Designing an antibody Fv against Immunity protein 35 from Agrococcus

Our target is Immunity protein 35 from Agrococcus, or possibly one domain of it: MDAEREASPGISRERALEIVRLMLDALEAQSGARYAIFDGERGIDGILDHGDVWIVVWNAADFVATGDARRMLIGAGPYLVAKDDGAVAMLPSAFPVDEGVSRWRASRGR

The starting heavy (HC) and light (LC) chains, each numbered sequentially, are: VH: DVKLVESGGGLVKLGGSLKLSCAASGFTLSSYAMSWVRQTPEKRLELVATIFHIGNIVYHPDTMKGRFTISRDNAKNTLYLQMSSLKSEDTALYYCARGLYWLPYVFEYWGQGTTLTVSS VL: DVVMTQTPLSLPVSLGDPASISCRSSQSVLDLLGNEFLHWYLQKPGQSPKLLIYKVSNRFSGVPDKFSGSGSGTDFTLKISRVEAEDQGVYFCSQVHYADLTFGGGTKLEIK

Predicted starting complex, target first:
């Protein structure tokens, strides 16, 4: 027990989902819309293990529930959650995940 | 280098059918939202269909709905547009275009286009 | 449906002069997340469209800084600080509302 408590294993998958749910709750409070993390239905996974980060994929709740493209929120970039310290950022919508993560790593190392 | 090459255009009679292809190279087609955009003889640009990288979800504007079907073959890295019940208004130059990853309608790459002419 | 209106339809410009192109939307482009998906393209004669500006004011990679976009809500402007022969063509704005994309009718820029 001591090694597990002293050597934190980092942010778990479940904790990353909780962190992003709180970020979405704040967005909902500001926008008045409803948002959801994808749940694996329709072949869309809501969380991806990307090495040292979690990638959490979300959209409008209506779109997540129905798959209706007319309800899709355009430009909703995924959240990144760092496994080491739980730092959170929304990835820029202009880049693929790999490039967005690389840019984020660079910004934090300097 | 990213390239998009459309093909399959031609002359088709009213009510006919035609399938357009867009061969993609230099990137993985399934990783990006892909769209068909047409340019009418009056030079107006119109969205025809989009297939999104998320879940292969498709969108067709109401004016195209039921007549056009966008699809892709990831093994061939090729985008398709199946068109049926063609009308004179469908005469246009058809482009395939690649959106930015999370900005599907910011078209950073366009093909050269393939022309469809619908005749009586 | 959103209607995008570009003015002017034809824009003759002397070489080296500035140019300004207007794009007006029938309803606000601002979405619930605070984004404005208003984009600008240039189609040179005989070519496909090329992206210039996305999200109102972001120059796409390789686009010279003589191109600038501005505006908000329903009114948007593309400015060219010094027009050169290679800037000739038709300029299109576009807007996105959910999955729906609408282009403006185009502005033809010509050197006179």
């Amino acid at each position: 027990m001591d090694a597990e408590r002293e050597a934190s294993p980092g942010i778990s998958r479940e904790r990353a989902l909780e962190i992003v749910r709180l970020m979405l709750d704040a967005l909902e409070a500001q926008s008045g819309a409803r948002y959801a993390i994808f749940d694996g239905e329709r072949g869309i996974d809501g969380i991806l293990d990307h090495g040292d980060v979690w990638i959490v994929v979300w959209n409008a709740a209506d779109f997540v529930a129905t798959g209706d493209a007319r309800r899709m929120l355009i430009g909703a970039g995924p959240y990144l959650v760092a496994k080491d310290d739980g730092a959170v950022a929304m990835l820029p919508s202009a880049f693929p995940v790999d490039e967005g993560v690389s840019r984020w790593r660079a910004s934090r190392g300097r | 280098d990213v390239k998009l090459v459309e093909s399959g255009g031609g002359l088709v009679k009213l009510g006919g059918s035609l399938k357009l292809s867009c061969a993609a190279s230099g990137f993985t087609l399934s990783s990006y939202a892909m769209s068909w955009v047409r340019q009418t003889p009056e030079k107006r640009l119109e969205l025809v269909a989009t297939i999104f990288h998320i879940g292969n979800i498709v969108y067709h504007p109401d004016t195209m709905k039921g007549r056009f079907t966008i699809s892709r073959d990831n093994a061939k890295n090729t985008l398709y547009l199946q068109m049926s019940s063609l009308k004179s208004e469908d005469t246009a130059l058809y482009y395939c275009a690649r959106g930015l990853y999370w900005l599907p309608y910011v078209f950073e790459y366009w093909g050269q286009g393939t022309t469809l002419t619908v005749s009586s | 449906d959103v209607v995008m209106t570009q003015t002017p339809l034809s824009l003759p410009v002397s070489l080296g002069d500035p140019a300004s192109i207007s794009c007006r939307s029938s309803q606000s482009v601002l979405d619930l997340l605070g984004n404005e998906f208003l984009h600008w393209y240039l189609q040179k004669p005989g070519q496909s469209p090329k992206l210039l500006i996305y999200k109102v004011s972001n120059r796409f990679s390789g686009v010279p800084d003589k191109f600038s976009g501005s505006g908000s809500g329903t009114d948007f402007t593309l400015k060219i600080s010094r027009v050169e022969a290679e800037d000739q063509g038709v300029y299109f704005c576009s807007q996105v509302h959910y999955a729906d994309l609408t282009f403006g009718g185009g502005t033809k820029l010509e050197i006179k």

None of these binders has been made or tested; every structure and binding effect is a prediction.

The HC L100Q + LC L32P variant, modelled with the target, is seemingly a stronger binder than the start. HC Gln100 rests against target Ala94, as the leucine did. LC Pro32 settles onto target Ala33, which the old leucine only grazed, and neighbouring LC Leu33 picks up target Tyr35 and Ala76. Proline may steady this loop, but we can't divide the credit. This design becomes our reference.

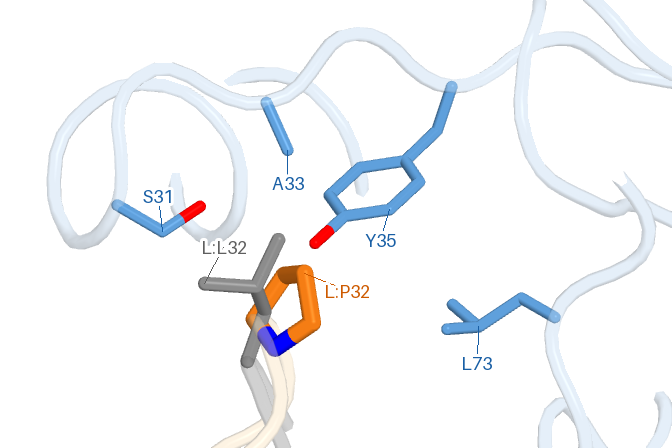
LC L32P near target Ser31, Ala33, Tyr35 and Leu73, with the old side chain gray, the new one orange and target residues blue. These views use one predicted model apiece and draw its polar contacts as dashes; a bond that most other predictions lack is treated as absent in the text.

Under LC F37Y, predicted binding is essentially preserved. The ring still lies against target Ile74, and its new hydroxyl hydrogen-bonds to that residue's backbone. Perhaps the bond only repays the cost of taking the hydroxyl out of water. We keep the phenylalanine.

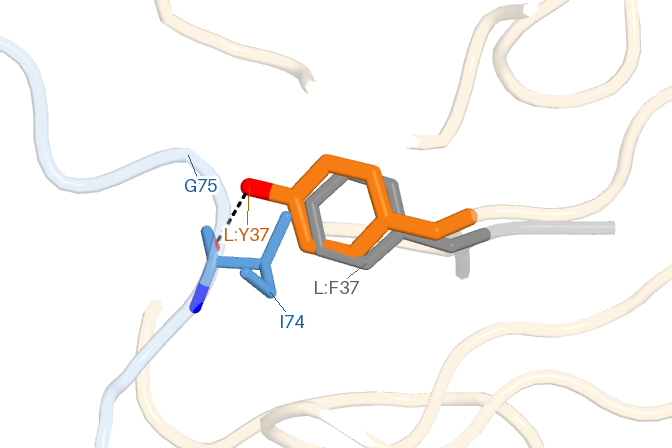
LC F37Y beside target Ile74 and Gly75.

The computed affinity with HC F52L + I57W trails that of the reference. HC Phe52 spanned target Met72 and Ile74, whereas leucine reaches only Met72. HC Trp57 keeps target Phe63 and adds Arg42, Ile44 and Gly67, but gives up Ala69. Broader contact doesn't rescue this pair, and we drop both.

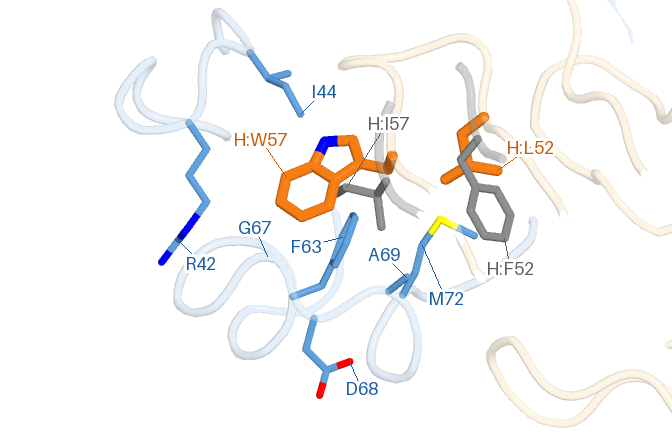
HC F52L + I57W among target Arg42, Ile44, Phe63, Gly67, Ala69 and Met72.

If I had to sum up the prediction for HC Y32F + LC F37Y in a word, it'd be neutral. HC Tyr32 only brushed target Pro96, and phenylalanine makes no lasting contact, so there was probably little to lose. LC Tyr37 repeats its bond to the target's Ile74 backbone. The reference stands.

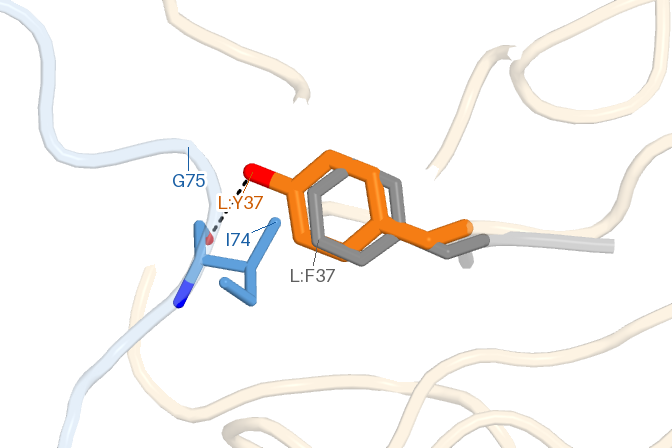
LC F37Y with target Ile74 and Gly75.

For HC L103I + LC L33V, the predicted call is worse. HC residue 103 touches target Ser93 either way. But LC Leu33 reached across target Tyr35, Trp58, Leu73 and Ala76, and the shorter valine holds only Leu73. I suspect that lost hydrophobic packing, though it isn't tested alone. Both leucines stay.

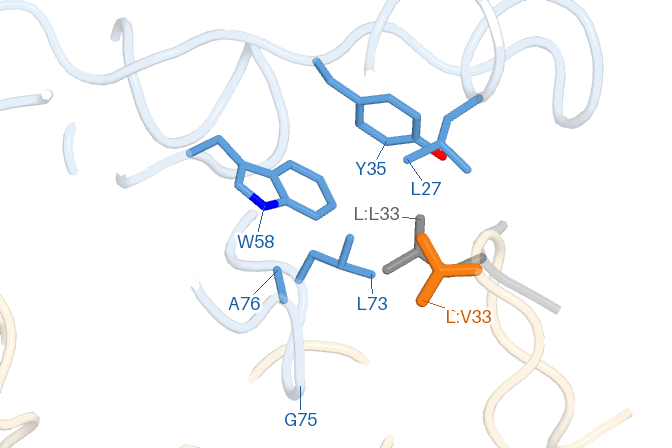
LC L33V near target Tyr35, Trp58, Leu73 and Ala76.

With HC G55S + Y101W, the modelled interaction suffers. HC residue 55 merely skims the target before and after. HC Tyr101 lay against target Phe95 and Pro96, while tryptophan finds no stable contact, possibly because it is too bulky to sit there. Neither mutation is kept.

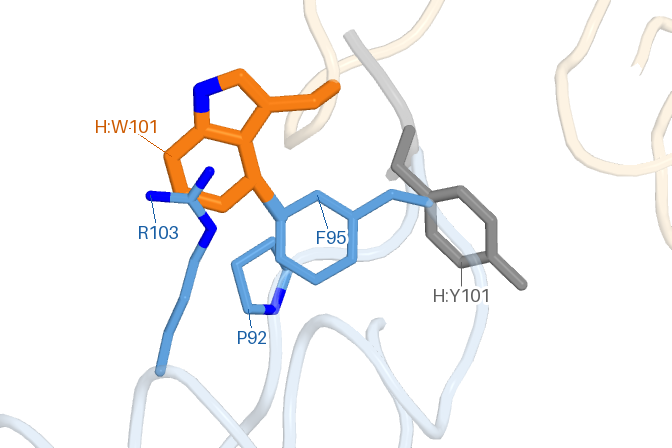
HC Y101W near target Pro92, Phe95 and Arg103, with the old binder laid onto the new pose.

Modelled in complex, HC F52M + LC D31L looks like a weaker binder. HC Met52 keeps target Met72 but loses Ile74, just as leucine did. LC Asp31 was lightly touching target Leu73 and Ile74, and its replacement engages neither. Both designs that remove the HC Phe52 ring fall behind, which suggests it helps, although each carries another mutation. We leave the reference alone.

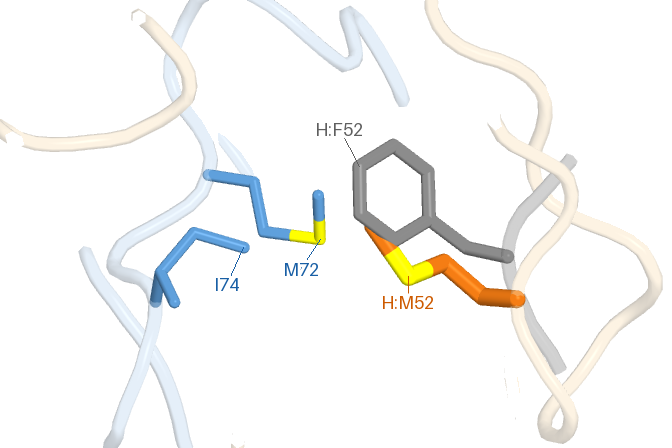
HC F52M beside target Met72 and Ile74.

Predicted binding under HC Y101S + LC A99S is improved. HC Ser101 still touches target Phe95 and Pro96, and its backbone now hydrogen-bonds to that of target Ser93. HC Ser31 and Tyr32 also close onto target Pro96, as though a smaller residue lets the loops approach. Meanwhile, LC Ser99 bonds to the backbone of target Ala69, which alanine hardly reached. We carry both forward as the new reference.

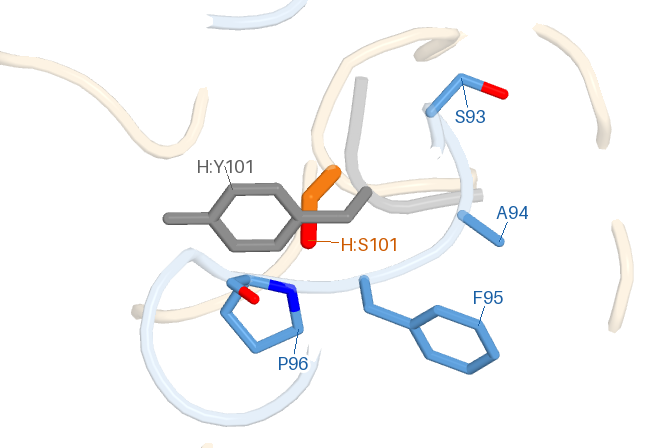
HC Y101S with target Ser93, Ala94, Phe95 and Pro96.

The expected affinity with LC Y98S exceeds that of the reference. The tyrosine only grazed target Arg70, Met72 and Ile74, and serine just grazes Arg70. Elsewhere, HC Leu103 lets go of target Ser93, and LC Leu33 of target Trp58. The contacts don't explain this gain, but the mutation stands alone, so it earns the credit and joins the reference.

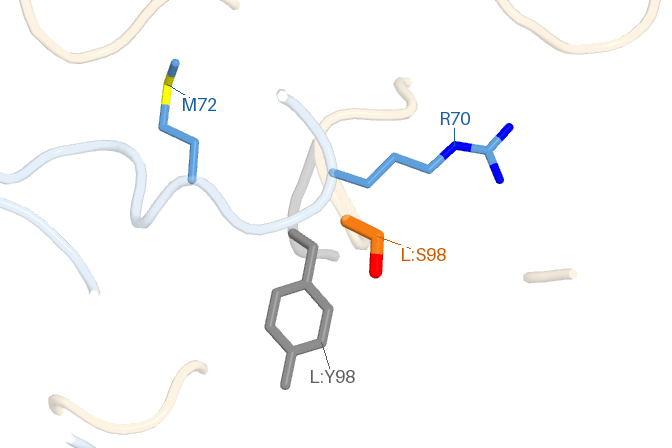
LC Y98S near target Arg70 and Met72.

In a word, the prediction for HC Y32F + Q100S is worse. HC residue 32 keeps its contact with target Pro96. HC Gln100, however, has by now formed a hydrogen bond to target Ser93 while lying against Ser93 and Ala94, and serine scarcely reaches. The HC Ser101 backbone bond disappears too. Since HC Y32F was tolerated earlier, losing glutamine's reach is the likelier cause. We keep neither.

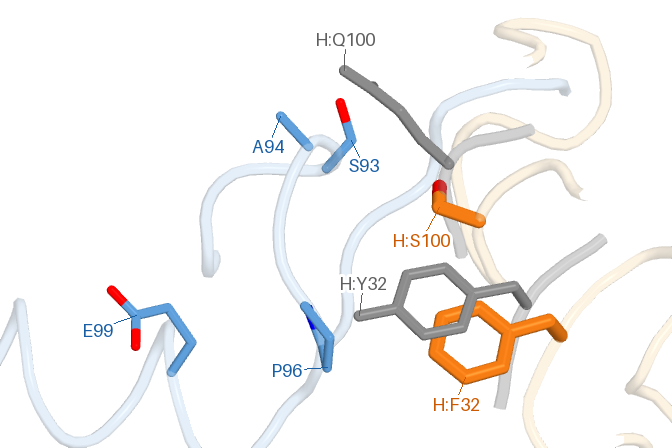
HC Y32F + Q100S near target Ser93, Ala94, Pro96 and Glu99.

For HC V58T + S101Y, the computed call is worse. HC residue 58 stays on the fringe of target Ala69. The restored HC Tyr101 touches target Phe95 and Pro96, but both HC 100 and HC 101 lose their hydrogen bonds to target Ser93, and HC Trp102 leaves target Val57. Bulk at 101 plausibly displaces the loop, so the reference is unchanged.

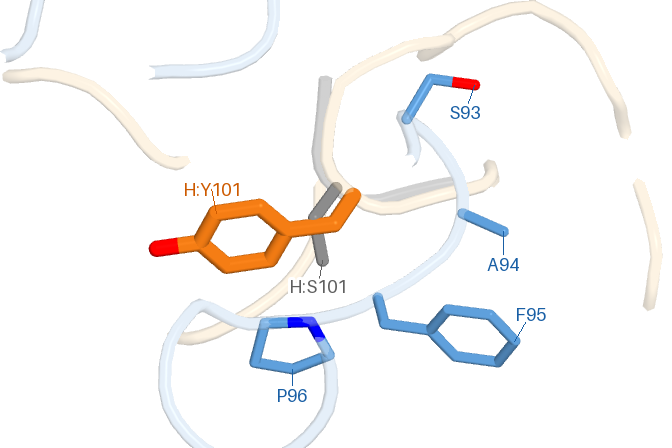
HC S101Y with target Ser93, Ala94, Phe95 and Pro96.

The predicted interaction with HC S101M suffers. Methionine keeps the backbone bond to target Ser93 and the packing on Phe95 and Pro96, so those alone aren't enough. What goes is nearby: HC Ser31 leaves target Pro96, HC Trp102 leaves target Val57, and HC Leu103 leaves target Ile74. I infer that a small residue here lets its neighbours fit, and serine stays.

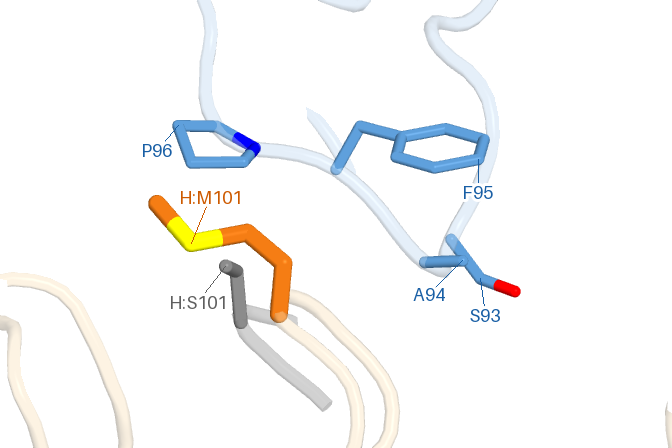
HC S101M against target Ser93, Ala94, Phe95 and Pro96.

The HC I54D + G55W variant, as modelled, is seemingly no different as a binder. Aspartate abandons the contact HC Ile54 made with target Phe38. Tryptophan, replacing a glycine that hardly touched, covers target Phe38, Ile44, Phe63 and Met72. Gain and loss may cancel on this hydrophobic patch, and we adopt neither.

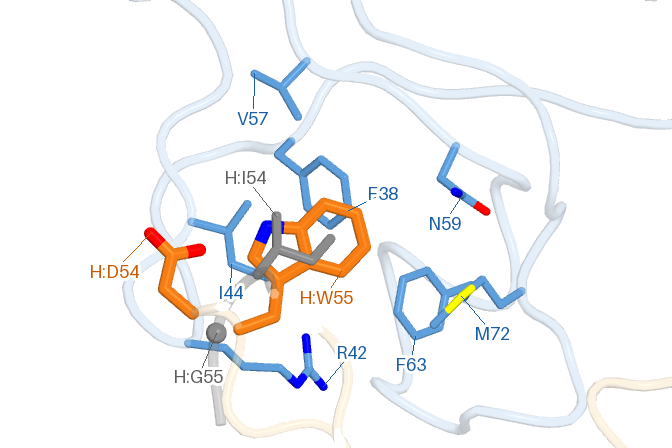
HC I54D + G55W among target Phe38, Ile44, Phe63 and Met72.

Under HC Y32P, predicted binding is impaired. Proline loses the tyrosine's contact with target Pro96, HC Ser31 loses it too, and the bonds from HC Gln100 and Ser101 to target Ser93 vanish. Phenylalanine could keep that Pro96 contact, so the ring, or a backbone free of proline's constraint, probably supports both loops. Tyrosine stays.

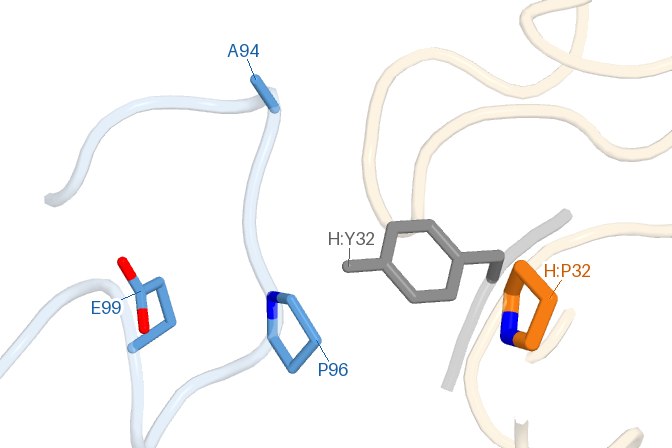
HC Y32P near target Ala94, Pro96 and Glu99.

The computed affinity with HC S31T + LC S99I about equals that of the reference. HC Thr31 meets target Pro96 as serine did. LC Ile99 trades the hydrogen bond to target Ala69 for packing against Arg70, so that bond appears replaceable. We keep the reference.

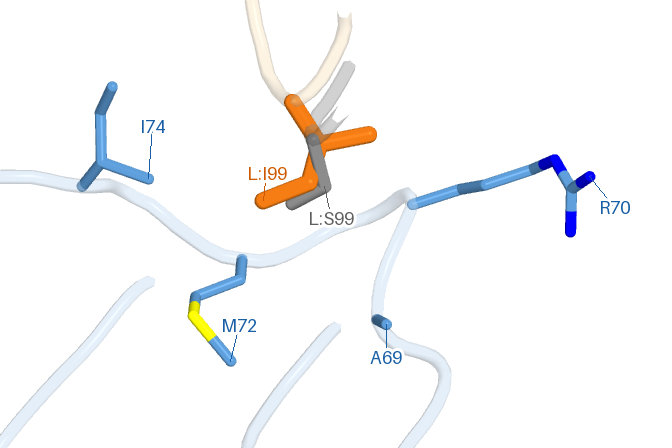
LC S99I near target Ala69, Arg70, Met72 and Ile74.

Our best design, predicted to bind far better than the start, therefore carries HC L100Q + Y101S and LC L32P + Y98S + A99S: VH: DVKLVESGGGLVKLGGSLKLSCAASGFTLSSYAMSWVRQTPEKRLELVATIFHIGNIVYHPDTMKGRFTISRDNAKNTLYLQMSSLKSEDTALYYCARGQSWLPYVFEYWGQGTTLTVSS VL: DVVMTQTPLSLPVSLGDPASISCRSSQSVLDPLGNEFLHWYLQKPGQSPKLLIYKVSNRFSGVPDKFSGSGSGTDFTLKISRVEAEDQGVYFCSQVHSSDLTFGGGTKLEIK

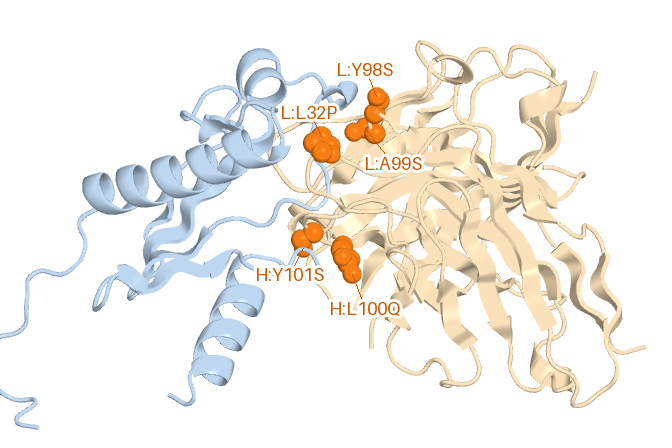
The final complex, with the target pale blue, the binder pale orange and side chains that differ from the start as orange spheres.

So what does this target want? The predictions favor a close fit along its Ser93 to Pro96 loop, with a long polar glutamine at HC 100, a small serine at HC 101 and an aromatic ring at HC 32. HC Trp102, never mutated, sits against target Val57, Gly77 and Pro78 and hydrogen-bonds to the backbone of Gly75, Ser93 and Phe95.

They also favor hydrophobic cover for target Ile74, from HC Leu103 and Pro104 and LC Phe37 and Val96, and for target Met72, from HC Phe52. HC Ile54 and Ile57 cover target Phe38 and Phe63, while target Arg70 meets HC Tyr59 and forms a salt bridge with HC Asp62. On the light chain, the models prefer serine to tyrosine at 98, accept serine or isoleucine at 99, and do well with Pro32 beside a leucine at 33 that reaches target Tyr35.

The predictions argue against bulk at HC 101 and proline at HC 32. Less certainly, since those mutations came in pairs, they discourage shortening HC 100 or LC 33 and removing the ring at HC 52.